The starting design is a 118-residue nanobody for which the model finds no convincing placement on its target, a DUF721 domain-containing protein from Thermotogaceae. All structures and binding outcomes here are computed; none has been measured.

The target: MKKINEIFDMLSFKDPLFKELKLRSFFQYELSSFLGEALARHCKFLQFKEGVLYLECDDPIWLTEANFMKRKIKDKINELFHQQMVKDIVLRRCKL

The starting nanobody: QVKLEESGGGLVQAGGSLRLSCAASGSISNLLDMGWFRQAPGKEREFVADILLDYGKPYYADSVKGRFTIYRDNYKNTVYLQMNSLKPEDTAVYYCNAELKDEAPDYWGQGTQVTVSS

A model of the two together, with the target as the first chain:
Amino acid sequence: MKKINEIFDMLSFKDPLFKELKLRSFFQYELSSFLGEALARHCKFLQFKEGVLYLECDDPIWLTEANFMKRKIKDKINELFHQQMVKDIVLRRCKL
Amino acid sequence: QVKLEESGGGLVQAGGSLRLSCAASGSISNLLDMGWFRQAPGKEREFVADILLDYGKPYYADSVKGRFTIYRDNYKNTVYLQMNSLKPEDTAVYYCNAELKDEAPDYWGQGTQVTVSS
């Protein structure tokens, strides 16, 4: 099975639409490893659109922690892809 | 600060429809989402629906899915709640709510009464 990074690199080189699909797949399946165990339990992928990553946190304490960490998280993701793919991370509270 | 102006409440028979609107004004450059909560007498306030303003992505409580639709205007400072197939249990004061990207607490409207008669 090919590593997901190899597939992502090939697709993003050829088509901007595949860049967004590649990032959405990453957020769906791999983002939790970048958040760390504690944040990943309390903050989930919500949506990615136009360079903005939306996360939803279930508790105000974890929203605050994620806000503190969001620059580091953004930089780490962009370093992985060698591009400024994520422009901003926006956090919202779980309302459901 | 942010001011929220609600309209569109009223009395309607079961099975009927109403449309609520809420317009935000003031310091609105960092609005994240707008939506609606409701509170019936003697009950806790509950979430109804909201929408991420920049993307237009709506979210609904299970009790209203398929009956209520939230949408925004082109300027992303007004939201509408179309309420169809209304039931007596939808009777409540409906409060507009807005959340800013970097701030708590939220902003709230004054509320508008929705009454659904059987």
């Amino acid at each position: 099975m090919k590593k997901i990074n190899e597939i992502f690199d090939m697709l993003s080189f050829k088509d901007p639409l595949f860049k967004e699909l590649k990032l959405r797949s990453f957020f769906q399946y791999e983002l939790s490893s970048f958040l760390g165990e504690a944040l990943a339990r309390h903050c989930k992928f919500l949506q990615f659109k136009e360079g903005v990553l939306y996360l939803e946190c279930d508790d105000p304490i974890w929203l605050t922690e994620a806000n503190f960490m969001k620059r580091k998280i953004k930089d780490k993701i962009n370093e992985l892809f060698h591009q400024q793919m994520v422009k901003d991370i926006v956090l919202r509270r779980c309302k459901l | 600060q942010v001011k929220l102006e609600e309209s569109g409440g009223g009395l309607v028979q079961a099975g009927g429809s109403l449309r609520l609107s809420c317009a935000a004004s003031g310091s609105i450059s960092n609005l994240l989402d707008m939506g609606w909560f409701r509170q019936a007498p003697g009950k806790e306030r509950e979430f109804v629906a909201d929408i991420l303003l920049d993307y237009g992505k709506p979210y609904y409580a299970d009790s209203v899915k398929g009956r209520f639709t939230i949408y925004r205007d082109n300027y992303k400072n007004t939201v509408y709640l179309q309420m169809n197939s209304l039931k007596p249990e939808d009777t409540a004061v409906y409060y507009c709510n807005a959340e800013l990207k970097d701030e708590a607490p939220d902003y709230w409207g004054q509320g508008t009464q929705v009454t659904v008669s059987s």

Each chain is numbered sequentially, without an antibody numbering scheme. Edits are always in the binder, and each mutant is built on the running best and compared with it.

We begin with Y55W in CDR2, where the tyrosine has no reliable contacts to describe. Binding is predicted to get better, and this becomes the running best. The nanobody now settles into place, with W55 against target K49 and Y54. The broader ring probably offers more surface to the tyrosine and to the lysine's hydrocarbon stem.

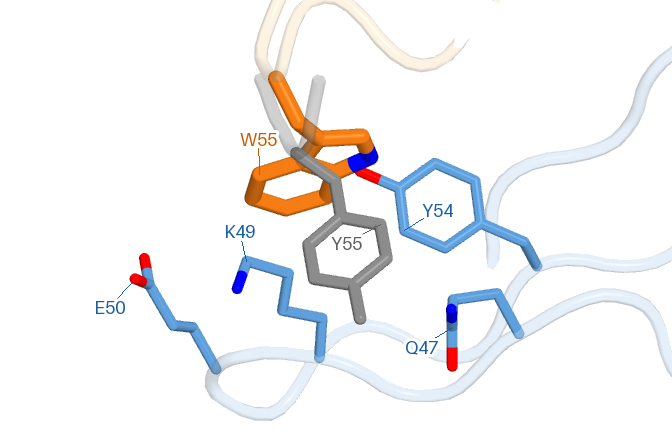
Y55W beside target Q47, K49, E50 and Y54, with the old side chain gray, the new one orange and the target blue. These views use one predicted model apiece and draw its polar contacts as dashes; the text goes by what most predictions agree on, which may be fewer bonds.

The next mutant combines D50I in CDR2 with E99Y and D102I in CDR3. D50 forms salt bridges with target R92 and K95; E99 bridges to K95 and touches R92 and the R93 backbone; D102 bridges to K70 and hydrogen-bonds to the L91 backbone. Predicted affinity decreases sharply, and no dependable placement remains. Stripping three acids from a positively charged site is the likely cause.

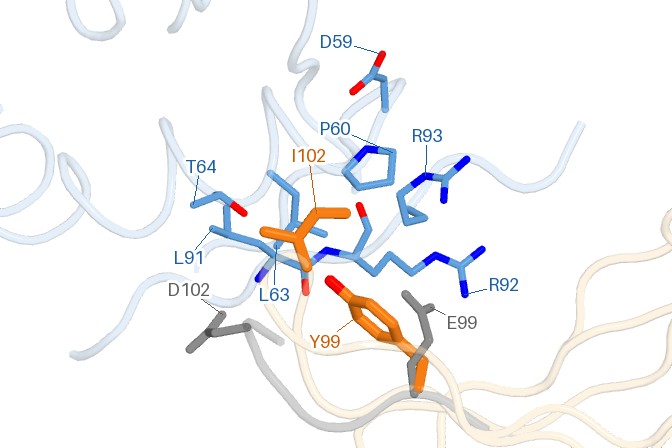
D102I and E99Y near target P60, L91, R92 and R93.

Now consider D102N with A104V, whose alanine rests on target P60. This is likely an improvement, and both edits carry forward. N102 hydrogen-bonds to target K70, while V104 grazes P60, L63, T64 and R93. Position 102 apparently needs no charge, though we cannot say which edit helps.

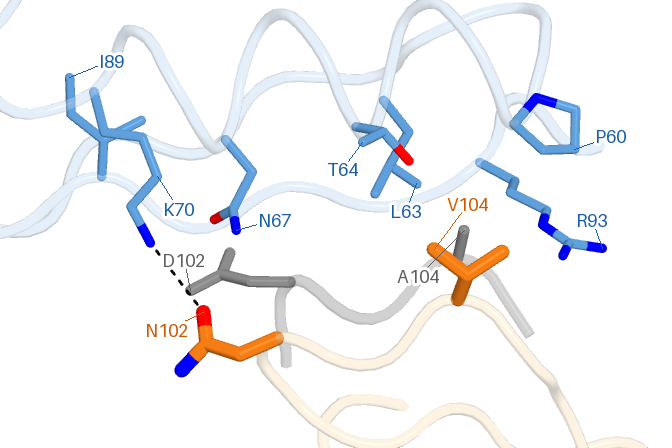
D102N and A104V with target P60, L63, T64, K70 and R93.

Take L32F and D33S in CDR1, plus D106P in CDR3. L32 lies against target Y54 and V90, D33 pairs with R92 and K95, and D106 brushes R93. Here predicted binding gets much worse, with no clear docking. Added bulk, lost charge or the proline's stiffness could each be responsible.

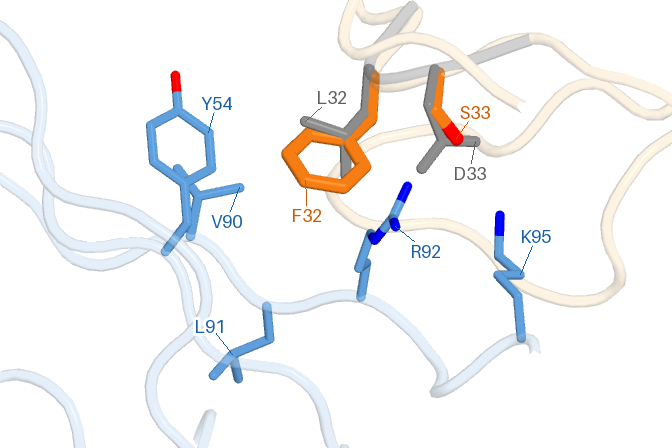
L32F and D33S near target Y54, V90, R92 and K95.

D50T, L52F and V104I alter the acid facing target R92 and K95, the CDR2 leucine on target Y54, and the valine near P60. Modelled affinity falls steeply, and the placement becomes uncertain. The missing acid is again a suspect, although both larger side chains could also crowd the interface.

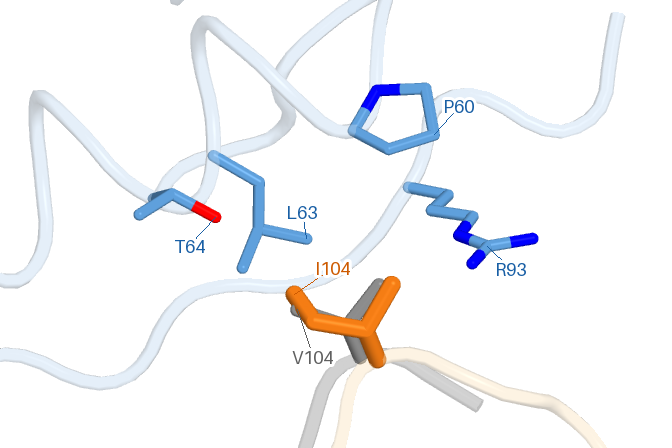
V104I near target P60, L63, T64 and R93.

Next come W55F, N97S and P105S. W55 now contacts target K49, E50 and Y54, hydrogen-bonding to the last. In CDR3, N97 grazes K95 and P105 has no lasting partner. The result is likely a wash, so the running best stands. F55 lies against target Q47, K49 and Y54, neither serine makes steady contact, and binder D54 picks up a hydrogen bond to target Y54. A smaller hydrophobic ring seems adequate in this combination.

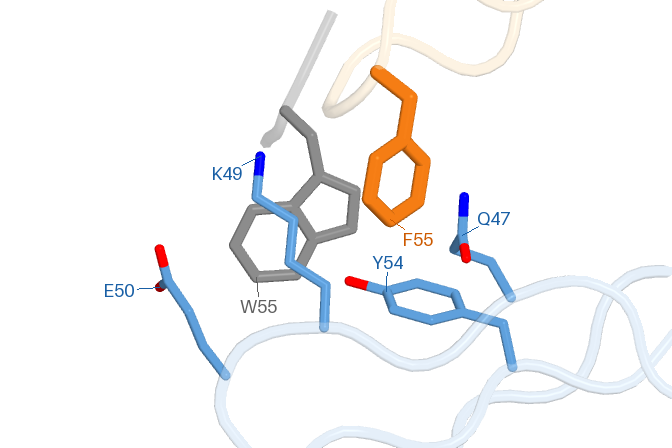
W55F beside target Q47, K49, E50 and Y54.

L32W replaces the leucine on target Y54 and V90, and K57Y a CDR2 lysine that just reaches Q47. When it comes to this pair, predicted binding gets far worse, and the model cannot settle on a position. Both mutants with an aromatic at 32 fare badly, suggesting limited room, though neither isolates that edit.

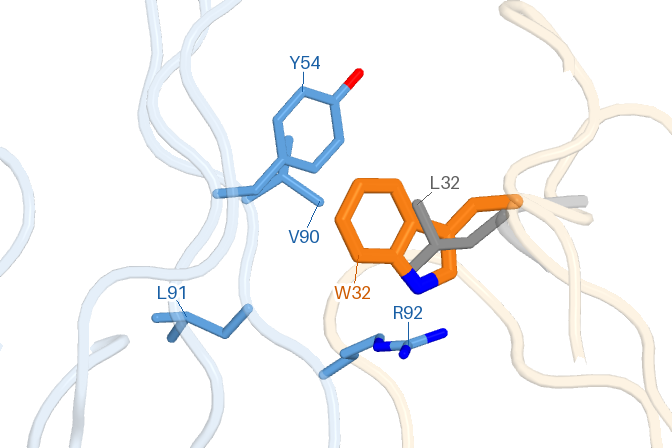
L32W near target Y54, V90, L91 and R92.

D50Q alone changes the aspartate that bridges to target R92 and K95. Predicted affinity drops greatly, and the binder loses its defined position. This single edit shows that position 50 matters. Glutamine can hydrogen-bond, but it is neutral and longer, so it probably cannot hold the two positive groups as aspartate does.

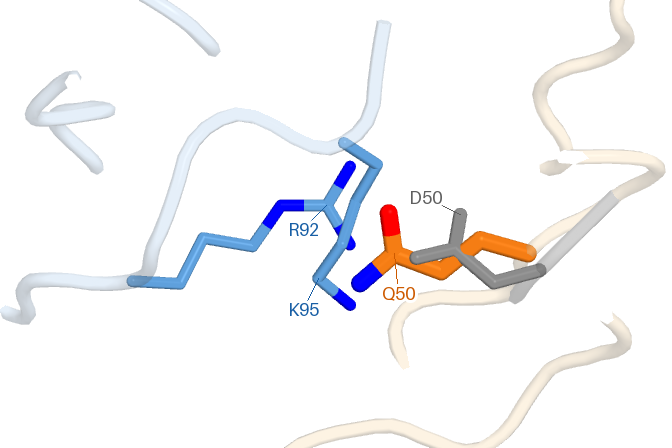
D50Q near target R92 and K95.

Y59L changes a CDR2 tyrosine resting on target L46, and comes with P105A at the noncontacting proline. This is likely a setback. L59 shifts to target K95 and L96, binder L52 leaves target Y54, and A105 finds no steady partner. Either the rearranged packing or a looser CDR3 might explain it.

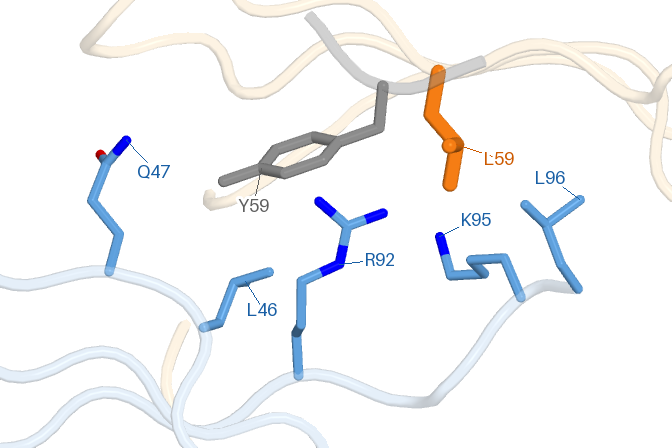
Y59L among target L46, K95 and L96.

P105S by itself changes only that proline, which has no regular contact with the target. Binding is expected to get worse. The serine makes no lasting contact either, and binder E99 gains packing on target K95, so contacts do not explain the decline. Proline may help shape the loop, although the earlier mutant containing P105S holds level.

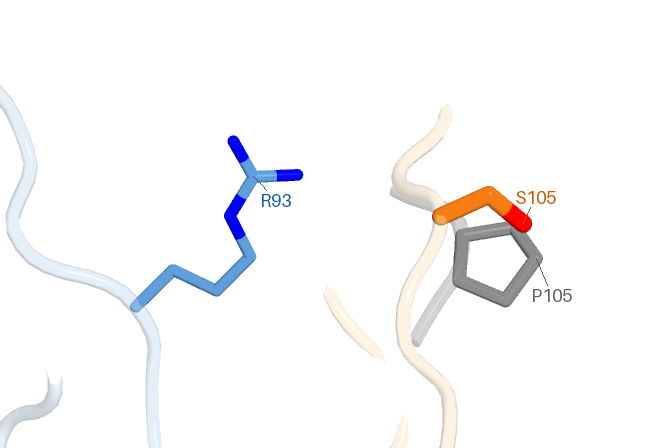
P105S near target R93.

D33A and D50G replace both acids paired with target R92 and K95, while Y59F trims the tyrosine on L46. Computed affinity decreases heavily, leaving no trustworthy arrangement. Given D50Q, losing D50 may be explanation enough.

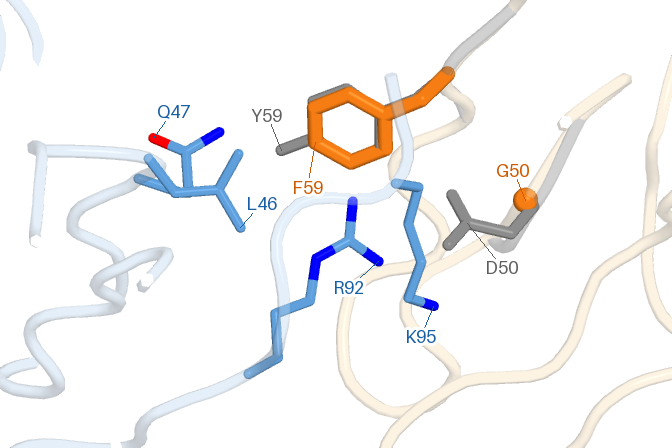
Y59F and D50G near target L46, R92 and K95.

Consider L52D, N97Q and V104W. L52 sits on target Y54, N97 skims K95, and V104 lightly meets the helix carrying P60, L63 and T64. The combination is likely a major setback, with no reliable docking. A charge in place of hydrophobic packing, or a large ring against the helix, could be at fault.

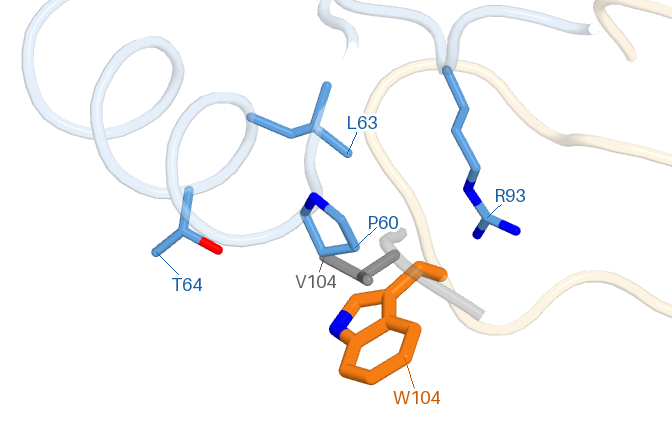
V104W near target P60, L63, T64 and R93.

D33Y, W55R and Y59K alter the acid at target R92 and K95, the ring on K49 and Y54, and the ring on L46. Predicted binding gets much worse, and the placement is unresolved. Removing an acid and adding two bases plausibly creates repulsion from this basic surface.

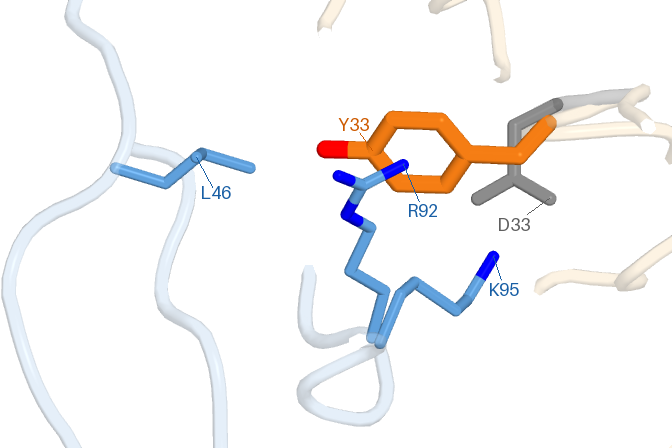
D33Y near target L46, R92 and K95.

W55Y restores the original residue opposite target K49 and Y54, while V104P changes the valine near the P60 helix. Expected affinity decreases greatly, and the binder again lacks a clear position. This echoes the starting design with its Y55, although proline may also distort CDR3.

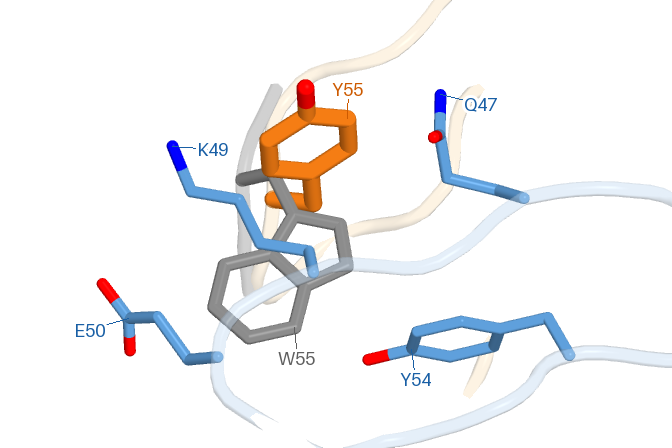
W55Y beside target Q47, K49, E50 and Y54.

L32N, W55I and D106E change the leucine on target Y54 and V90, the tryptophan on K49 and Y54, and the aspartate brushing R93. This is likely an improvement, and all three carry forward. I55 keeps the packing on target K49 and Y54, so no ring seems necessary. N32 makes only light contacts, and E106 forms a salt bridge with R93, probably through its longer reach. Binder L52, N97 and K101 gain contacts with target R92, K95 and V90 respectively, while N102 loses its bond to K70. The credit cannot be divided.

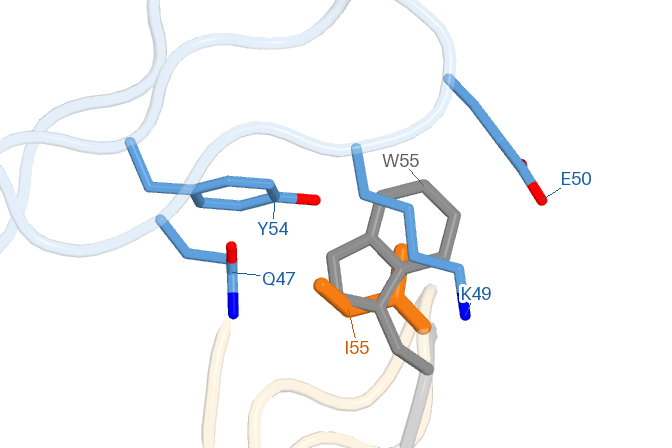
W55I beside target Q47, K49, E50 and Y54.

Now take N32G, D33G and Y59L. N32 grazes target Y54 and V90 through R92, D33 bridges to R92 and K95, and Y59 rests on L46. Predicted binding gets better, giving a new running best. G32 makes no steady contact, G33 just meets target R92, and L59 lies on L96. Binder E99 gains a bridge to R92 and I55 reaches Q47, while D50 loses its bridge to K95. The glycines may let the loops resettle, with E99 covering for D33. Notice that Y59L appears in both a predicted loss and a predicted gain.

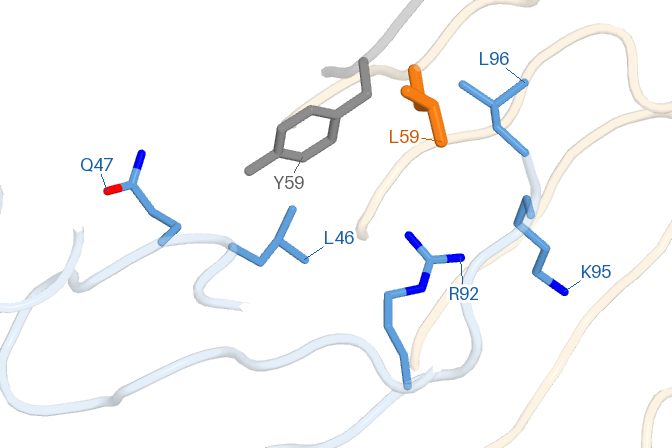
Y59L among target L46, R92, K95 and L96.

D50E lengthens the acid paired with target R92, and E99Y replaces the one bridging to R92 and K95. Modelled affinity decreases sharply. E50 of the binder keeps its bridge, but Y99 only packs against the two bases. Binder L52 moves from target R92 to Q47 and L59 leaves L96, while G32 and framework F37 gain contacts. With D33 already absent, losing another acid is probably costly, and the longer side chain at 50 may also fit poorly.

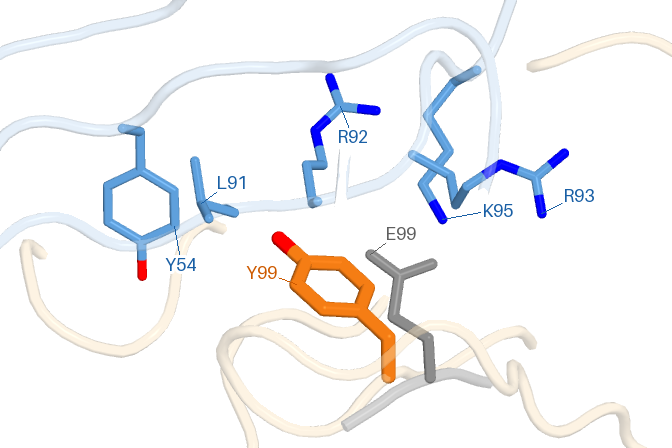
E99Y near target R92, R93 and K95.

I55T changes the isoleucine on target Q47, K49 and Y54, and N97Q the asparagine hydrogen-bonded to K95. This is likely a large setback, with no convincing placement. Threonine offers less hydrophobic surface, and glutamine may overshoot the bond; either could matter.

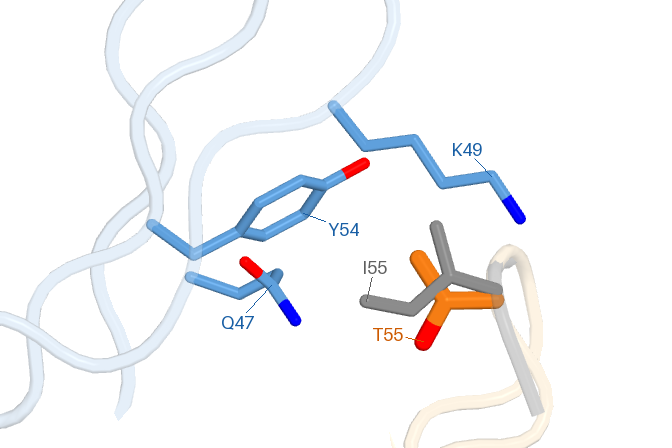
I55T near target Q47, K49 and Y54.

G33D, K57E and L59Y change the glycine skimming target R92, the lysine now on L46, and the leucine on L96. Binding is predicted to get better, and the edits are kept. D33 bridges to target K95, E57 hydrogen-bonds to Q47, and Y59 returns to L46. Binder D50 regains its bridge to K95, while E99 shifts from R92 toward R93 and I55 leaves Q47. The added negative charge plausibly suits this basic site, though no edit is tested alone.

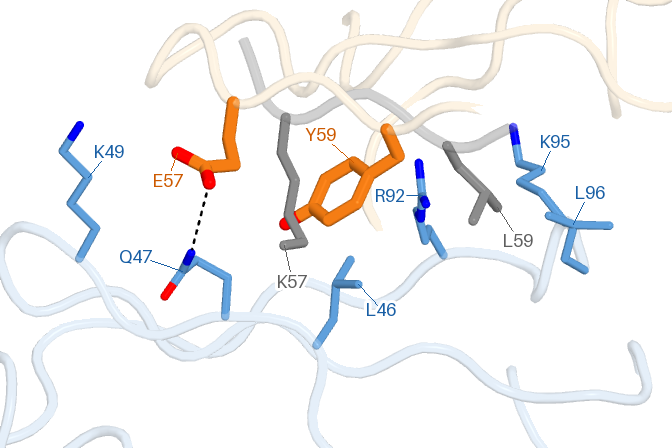
L59Y and K57E among target L46, Q47, K95 and L96.

That mutant is the overall best, predicted to bind far better than the start and with a confidently modelled interface. Its net edits are L32G, Y55I, K57E, D102N, A104V and D106E.

Its sequence: QVKLEESGGGLVQAGGSLRLSCAASGSISNLGDMGWFRQAPGKEREFVADILLDIGEPYYADSVKGRFTIYRDNYKNTVYLQMNSLKPEDTAVYYCNAELKNEVPEYWGQGTQVTVSS

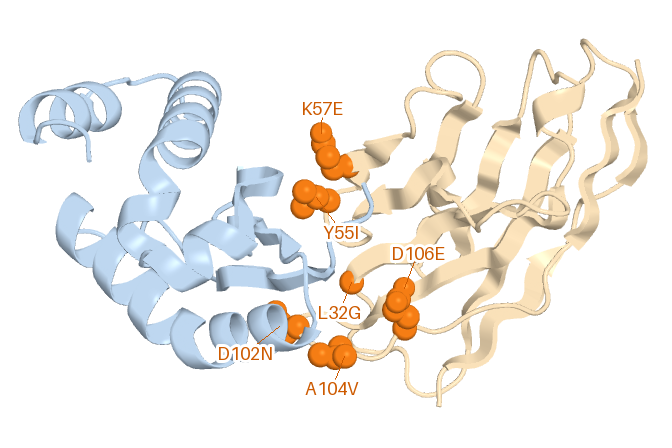
The whole final complex, with the target pale blue, the binder pale orange and side chains that differ from the start as orange spheres.

Above all, the predictions favor acids facing target R92, R93 and K95. Binder D50 bridges to R92 and K95, and every mutant replacing it fares far worse. E99 pairs with R93 and K95, E106 with R93, and D33 with K95, though D33 appears more dispensable.

Around these charges, the predictions favor hydrophobic packing: binder L52 on target L46, Y54 and R92; isoleucine, tryptophan or perhaps phenylalanine at 55 on K49 and Y54; Y59 on L46; and framework F47 on K95 and L96. Binder E57 hydrogen-bonds to target Q47. In CDR3, K101 lies on target V90, N102 bonds to the L91 backbone, V104 rests on P60, and P105 seems worth keeping despite making no steady contact.

The predictions argue against replacing D50 and, less firmly because the edits come in groups, against tyrosine at 99, glutamine at 97, bulky residues at 32 or 104, tyrosine or threonine at 55, and added positive charge facing this basic site.